The target was a DUF2314 domain-containing protein from Thioclava pacifica.

Target sequence: MAAARESYSTAFLGAIRAREGEDFLLKAGIDTPGNGREHIWTAPVSISSTEITAELVNEAVYFEGHVGDEITFSPDQISDWSYRRDGKLHGNYTTRVMLPEIPQDQAARLRAILAPLP

Starting nanobody, numbered sequentially rather than by an antibody scheme: EVQLVESGGGLVQPGGSLRLSCAASGFLFFLFVMSWVRQAPGKGLEWVSYISGSGGTTNYADSVKGRFTISRDNSKNTLYLQMNSLRAEDTASYYCARRSYGSPNKYVWGQGTLVTVSS

This is the structural model for those sequences.
């Protein structure tokens, strides 16, 4: 998570500004009842230095949130980012952590399309 | 590259059933809303159904509601459409489609699979 936040400004925002890539996604930690937190992927609609508005790409489990709902969060809440360029997925820090915990054939398919981290 | 490859189409009698599959590659399948869209011969595109990345949310066109079921297996990167109680008007090429994020409602399409419902 810390590595993703550190590279967010240079890599993720850099690619947006350069118009290089598709499928720009941010994973955000959203506070939930009972002092929990849910990390959920979103598609950004607008980005500023202090606030991000993004739509949910899946339904939330531990808070009221449906696919397509807009939520707001700060860059401090970012736990991962992703975009696709030239057939490869950039970022995906939390995705890479999960690879040893999923079936080998599924992990191999994901590893084949991941780009080196910045 | 993003690839979507449909299969399972064919000739079936009215009232019959077919199951379509769409094999996906080149992207994190579980993060994307997937859709089925069909095109009858000489007609425009008709949206059929969509399913959320996790599979928790589905929706159907009124013309197929109660007869068709969309599903997905994220461990196999595969989208499905179970078609029951088929009618002649269901005859079409069926396309798997994936929404692209960050751009105005852009989609990636498969090549399609033909379903013919005929006696």
């Amino acid at each position: 998570m810390a590595a993703a936040r550190e590279s967010y400004s240079t890599a993720f925002l850099g690619a947006i500004r350069a118009r290089e890539g598709e499928d720009f996604l941010l994973k955000a930690g959203i506070d939930t009842p009972g002092n929990g937190r849910e990390h959920i992927w979103t598609a950004p609609v607008s980005i500023s230095s202090t606030e991000i508005t993004a739509e949910l790409v899946n339904e939330a489990v531990y808070f009221e949130g449906h696919v397509g709902d807009e939520i707001t969060f700060s860059p401090d809440q970012i736990s991962d980012w992703s975009y696709r360029r030239d057939g490869k997925l950039h970022g995906n820090y939390t995705t890479r952590v999960m690879l040893p915990e999923i079936p080998q054939d599924q992990a191999a398919r994901l590893r084949a399309i991941l780009a080196p981290l910045p | 590259e993003v690839q979507l490859v449909e299969s399972g189409g064919g000739l079936v009698q009215p009232g019959g059933s077919l199951r379509l599959s769409c094999a996906a590659s080149g992207f994190l399948f579980f993060l994307f809303v997937m859709s089925w869209v069909r095109q009858a011969p000489g007609k425009g595109l008709e949206w059929v159904s969509y399913i959320s990345g996790s599979g928790g949310t589905t929706n159907y066109a009124d013309s197929v509601k109660g007869r068709f079921t969309i599903s997905r297996d994220n461990s196999k990167n595969t989208l499905y459409l179970q078609m029951n109680s088929l009618r002649a008007e269901d005859t079409a090429s069926y396309y798997c489609a994936r929404r692209s994020y960050g751009s105005p409602n852009k989609y990636v399409w498969g090549q399609g699979t033909l379903v013919t419902v005929s006696s």

All structures and effects on binding were computed rather than measured.

Once G56V and Y101S were introduced, the binder was predicted to bind far more loosely. In CDR2, the G56 backbone had hydrogen-bonded to target E59. In CDR3, Y101 had packed against target L25, A43 and V57 and hydrogen-bonded to D23. Serine cannot cover such a hydrophobic patch, and valine restricts the backbone, so either substitution could have been responsible. No reliable pose was obtained.

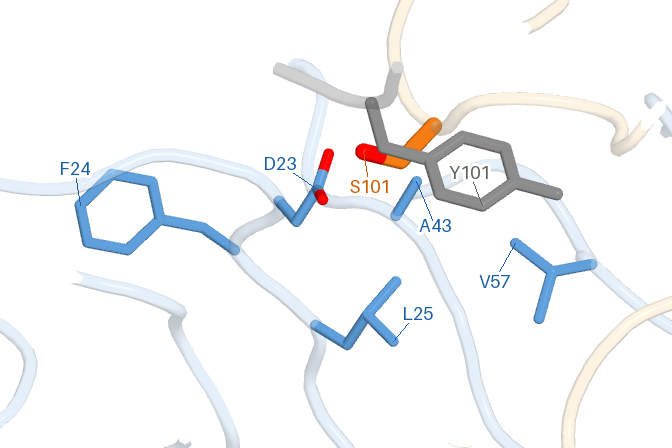
Y101S near target D23, L25, A43 and V57, with the old side chain in gray, the new one in orange and target residues in blue. These views use one predicted model apiece and draw its polar contacts as dashes; the text counts only contacts that most of the models share.

In terms of predicted binding, S54R with Y101S was a step backward from the running best, still the starting design. S54 in CDR2 had hydrogen-bonded to target N58 and E59. Arginine might in principle pair with E59, but the variant could not be placed with confidence, and any such benefit evidently did not offset the other effects of the pair.

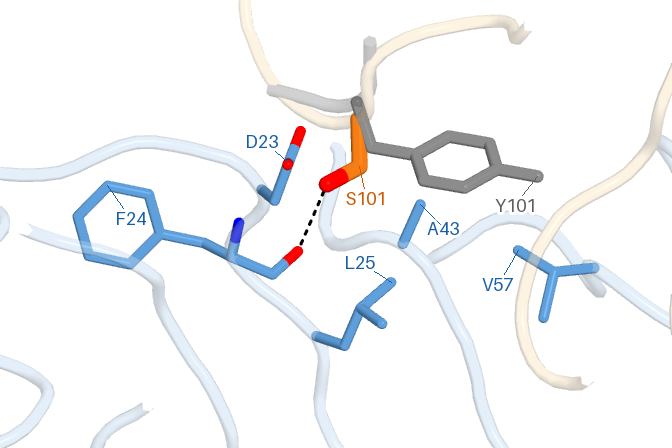
Y101S beside target D23, F24, L25, A43 and V57.

Following G26S and F27G in CDR1, modelled binding was reduced. Both original residues had only grazed target I113, with G26 also brushing R84. The binder adopted a different pose, in which S26 hydrogen-bonded to the backbone of target V45 and G27 made no lasting contact. The original pair may have mattered more for shaping the loop than for touching the target.

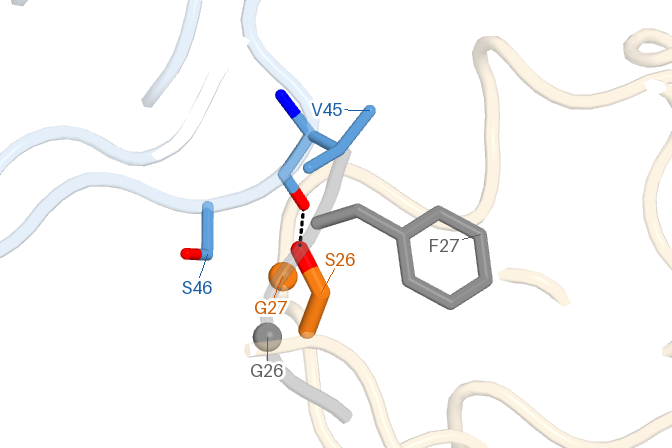
G26S and F27G near target V45 and S46, with the old binder laid onto the new pose.

With the running best as the baseline, G26I with F30W sharply lowered predicted affinity. F30 in CDR1 had hydrogen-bonded through its backbone to target N58, a bond that tryptophan could also make. A branched residue in place of G26 may have strained the loop, but without a dependable pose the two substitutions could not be separated.

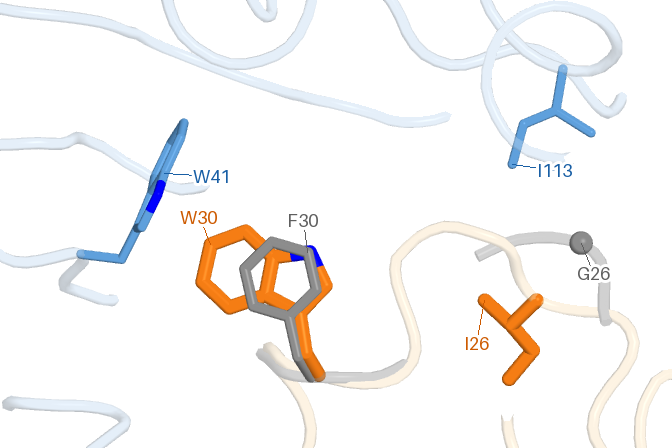
F30W and G26I near target W41 and I113, with the variant laid onto the earlier pose.

Once S54D and R98Y were made, the binder was expected to bind much more weakly, and its placement became uncertain. R98 in CDR3 had formed a salt bridge with target D23, despite lying near the like-charged target R84. Tyrosine removed that charge, while aspartate put a negative charge where S54 had hydrogen-bonded to the acidic target E59. Both changes plausibly worsened the electrostatic match.

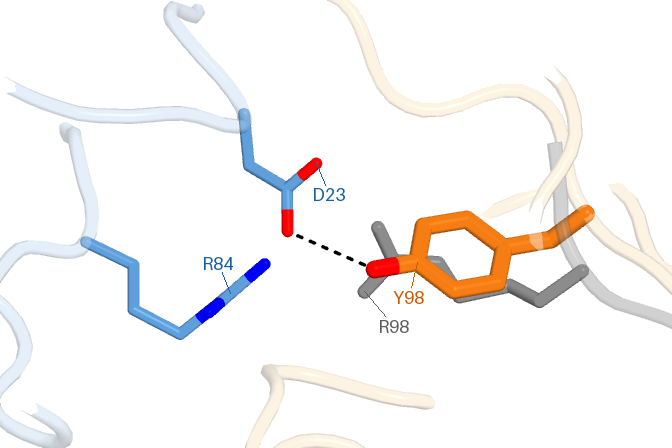
R98Y beside target D23 and R84.

For predicted binding, L28P with R99S was a large step backward. L28 in CDR1 had packed against target L89, and R99 in CDR3 had formed a salt bridge with target E55. No trustworthy pose emerged. Proline constrains the backbone and serine cannot supply a positive charge, so the loss may have come from either loop.

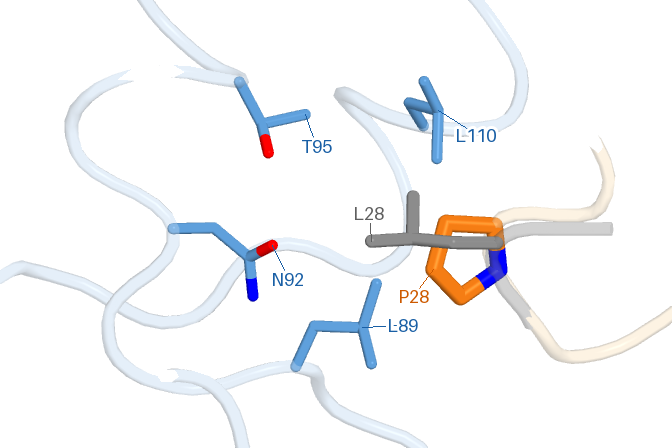
L28P among target L89, N92, T95 and L110.

Following F32I, computed binding was greatly reduced, and the binder had no well-defined pose. F32 in CDR1 had packed against target D23. Because this substitution was made alone, it showed that the position was sensitive. Hydrophobicity was apparently not enough, and a flat aromatic ring may have been needed to fit against the target or to support the binder's own loops.

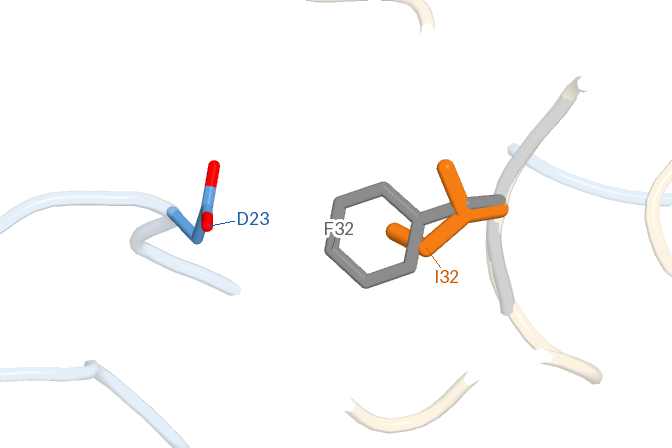
F32I beside target D23, with the variant laid onto the earlier pose.

Relative to the running best, K106R kept predicted affinity at about baseline. K106 in CDR3 had made no persistent contact, whereas arginine formed a salt bridge with target E22. An exposed ion pair competes with water and may add little, which could explain why the new contact brought no clear gain. The substitution was not carried forward.

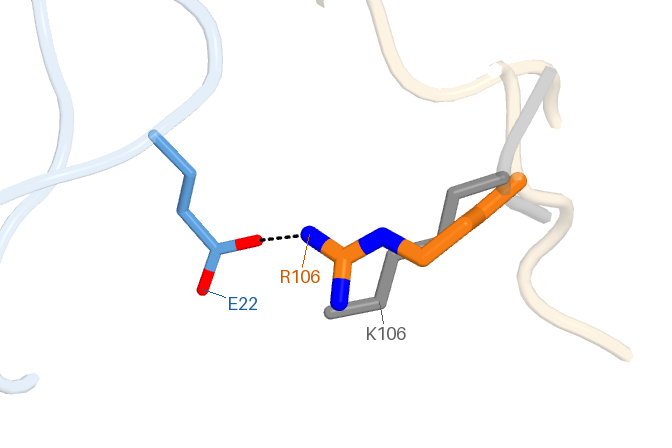
K106R beside target E22.

With F32L and Y101F in place, the binder was predicted to bind far more loosely and could not be reliably positioned. Leucine removed the ring that had rested on target D23. Phenylalanine kept a ring for the target's L25, A43 and V57, losing only the tyrosine hydroxyl. The resemblance to F32I pointed toward position 32, although Y101F was not tested alone.

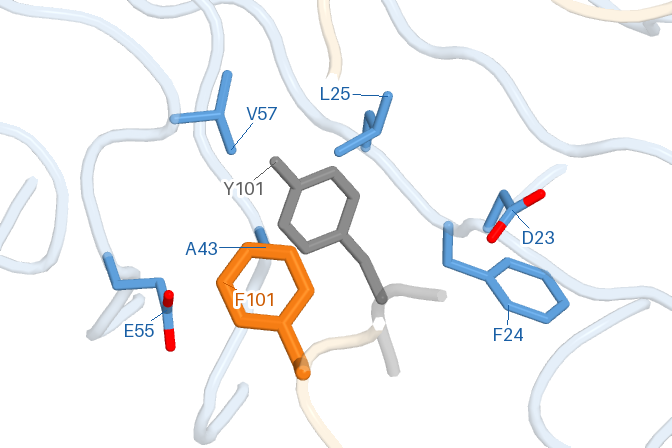
Y101F near target D23, L25, A43 and V57, with the variant laid onto the earlier pose.

In terms of modelled binding, G53S with S54Y fell far short of the running best. The backbones of both CDR2 residues had hydrogen-bonded to target N58, and S54 had also bonded to E59. No convincing pose was found. Losing glycine's flexibility or adding a long aromatic side chain may have disturbed this closely fitted turn.

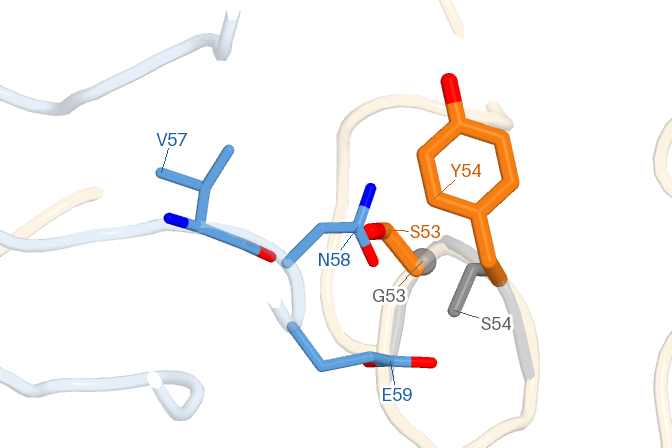
S54Y and G53S near target V57, N58 and E59, with the variant laid onto the earlier pose.

Following F27M and R98Y, predicted binding was reduced. M27 made no stable contact, and Y98 only skimmed target D23 and R84, so the salt bridge was gone. Binder F30 gained packing against target M98 and L110, and the binder's L31 backbone bonded to target N58. However, binder S52 and S54 lost their hydrogen bonds to the target. The polar losses apparently outweighed the gains.

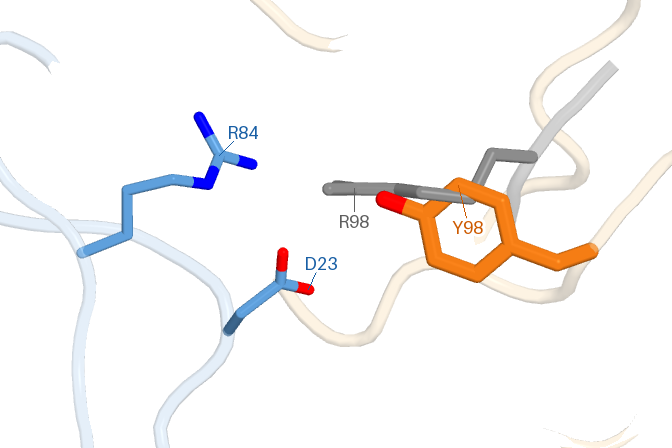
R98Y alongside target D23 and R84.

Against the same baseline, F32R with S54D greatly lowered computed affinity and left the pose unresolved. Arginine might have paired with target D23, but it replaced the ring that had packed there. Aspartate again brought a negative charge toward target E59. Either change could account for the result.

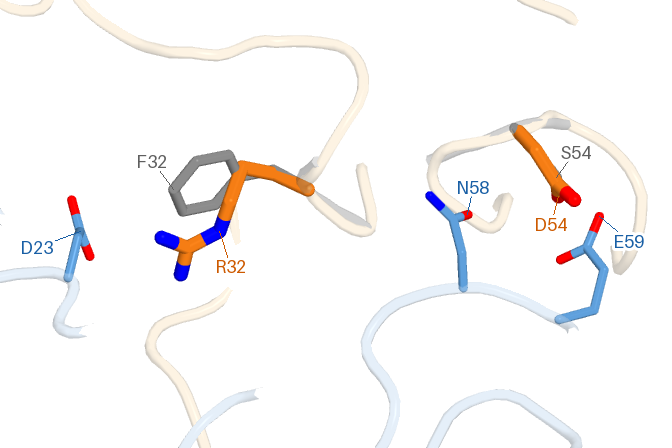
F32R and S54D near target D23, N58 and E59.

Once F32Y and S54H were introduced, the binder was predicted to bind more tightly, and this variant became the running best. Y32 still packed against target D23, consistent with a preference for an aromatic ring. H54 kept the backbone hydrogen bond to target N58 and added a further bond and packing against that residue, while the bond to E59 was lost. Closer engagement of N58 may have helped, but neither substitution was isolated.

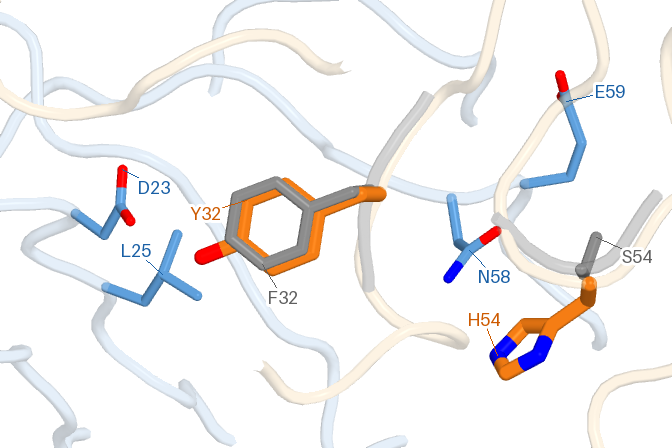
S54H and F32Y near target D23, L25, N58 and E59.

In terms of predicted binding, F30W with H54T was an improvement over the running best, and both were carried forward. W30 retained the backbone bond to target N58 and reached target L110, a hydrophobic helix residue suited to its larger ring. T54 kept the backbone bond and packing at N58 but lacked histidine's extra hydrogen bond. The added packing by W30 was a plausible source of the gain. Its tolerance here also suggested that G26I had caused the earlier loss, although the backgrounds differed.

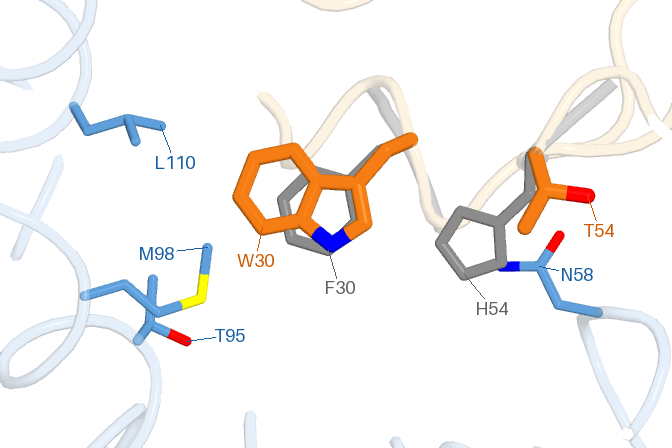
F30W and H54T near target N58, T95, M98 and L110.

Following Y101W, modelled binding was enhanced, and the variant became the running best. Tryptophan kept the packing against target L25, A43 and V57 and extended it to V67, while binder L31 also reached target V57. Position 101 gave up its hydrogen bonds and packing with target D23. Binder Y32 lost its contact with D23 too, and binder K106 lost a salt bridge it had by then formed with target E22. This single substitution suggested that fuller coverage of the hydrophobic patch was worth more than those contacts.

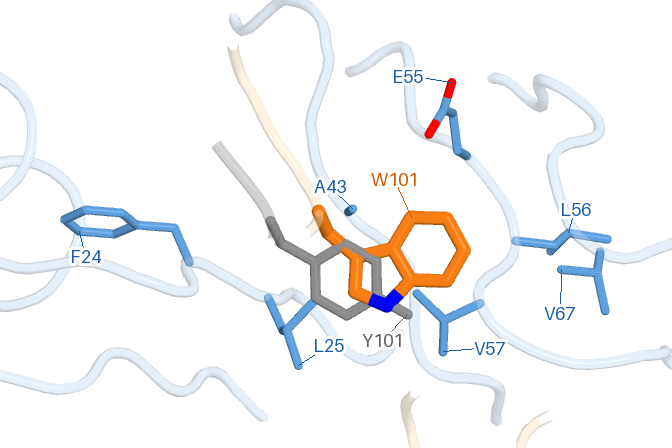
Y101W among target F24, L25, A43, V57 and V67.

With the running best as the baseline, L28S with T54L sharply lowered predicted affinity, and no credible pose remained. L28 had packed against target L89, while T54 had packed against target N58 and, in this design, hydrogen-bonded to both N58 and E59. The pair put a small polar residue at a hydrophobic contact and a nonpolar residue at a polar one, so both were probably mismatched.

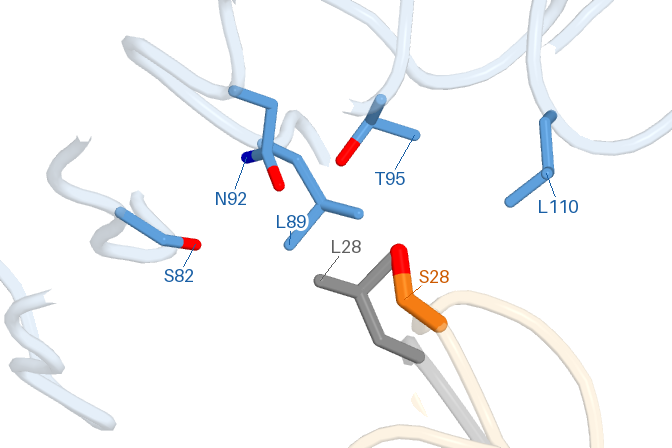
L28S near target S82, L89, N92, T95 and L110.

After W101Y and S103D, the binder was expected to bind more loosely. Y101 regained a backbone hydrogen bond to target D23 but did not reach V67, and binder L31 lost its packing against target L25. Position 103 in CDR3 made no sustained contact as either serine or aspartate. The result was consistent with the advantage of tryptophan, although an effect of the added charge could not be excluded.

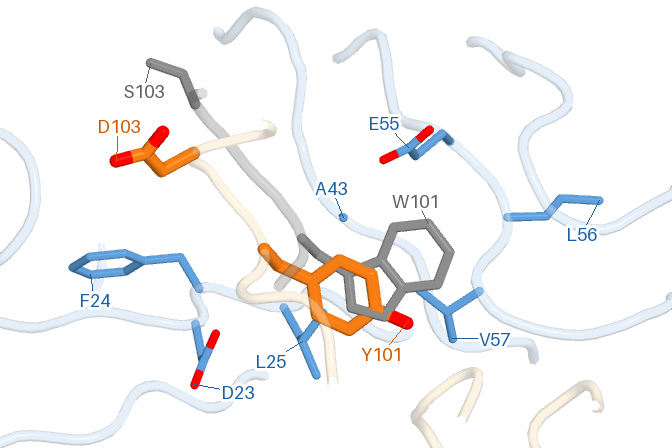
W101Y and S103D near target D23, L25, A43 and V57.

The best design overall carried F30W, F32Y, S54T and Y101W. It was predicted to bind far better than the starting nanobody, with a confidently modelled interface.

Final sequence: EVQLVESGGGLVQPGGSLRLSCAASGFLFWLYVMSWVRQAPGKGLEWVSYISGTGGTTNYADSVKGRFTISRDNSKNTLYLQMNSLRAEDTASYYCARRSWGSPNKYVWGQGTLVTVSS

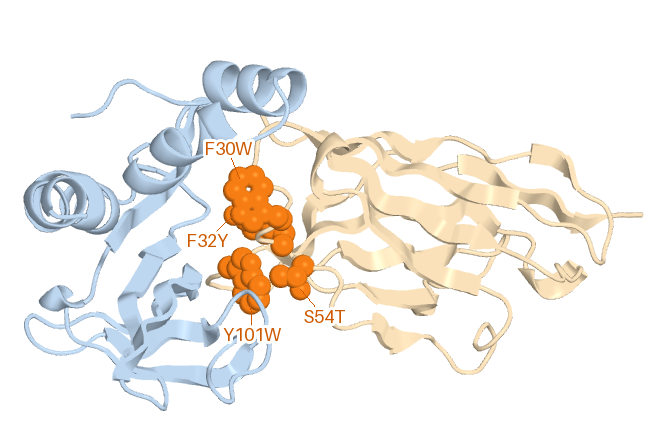
The final complex, with the target in pale blue, the binder in pale orange and side chains that differ from the start as orange spheres.

Taken together, the predictions favored large hydrophobic side chains on the target's nonpolar surfaces. The clearest case was binder W101, covering target L25, A43, V57 and V67. In CDR1, W30 packed against target M98 and L110, L31 against target L25, W41 and V57, and L28 against target L89. Position 32 appeared to need phenylalanine or tyrosine, even though it no longer packed against D23 in the final complex.

The favored polar contacts centered on target N58 and E59, which were held by binder S52, G53, T54 and T57 and by the W30 backbone. Position 54 accommodated serine, histidine or threonine, all modestly sized hydrogen-bonding residues. Binder R98 and R99 supplied positive charges for target D23 and E55. The framework added packing from V2 against target R84 and backbone bonds from N74 and S75 to target Q106 and R109, although these positions were not varied.

The predictions disfavored a small residue at binder position 101, a nonaromatic residue at 32, and aspartate, arginine, leucine or tyrosine at 54. They also disfavored replacing L28, either salt-bridging arginine, F27, or the glycines at 26, 53 and 56. Apart from F32I, these cautions came from paired substitutions and were correspondingly less certain.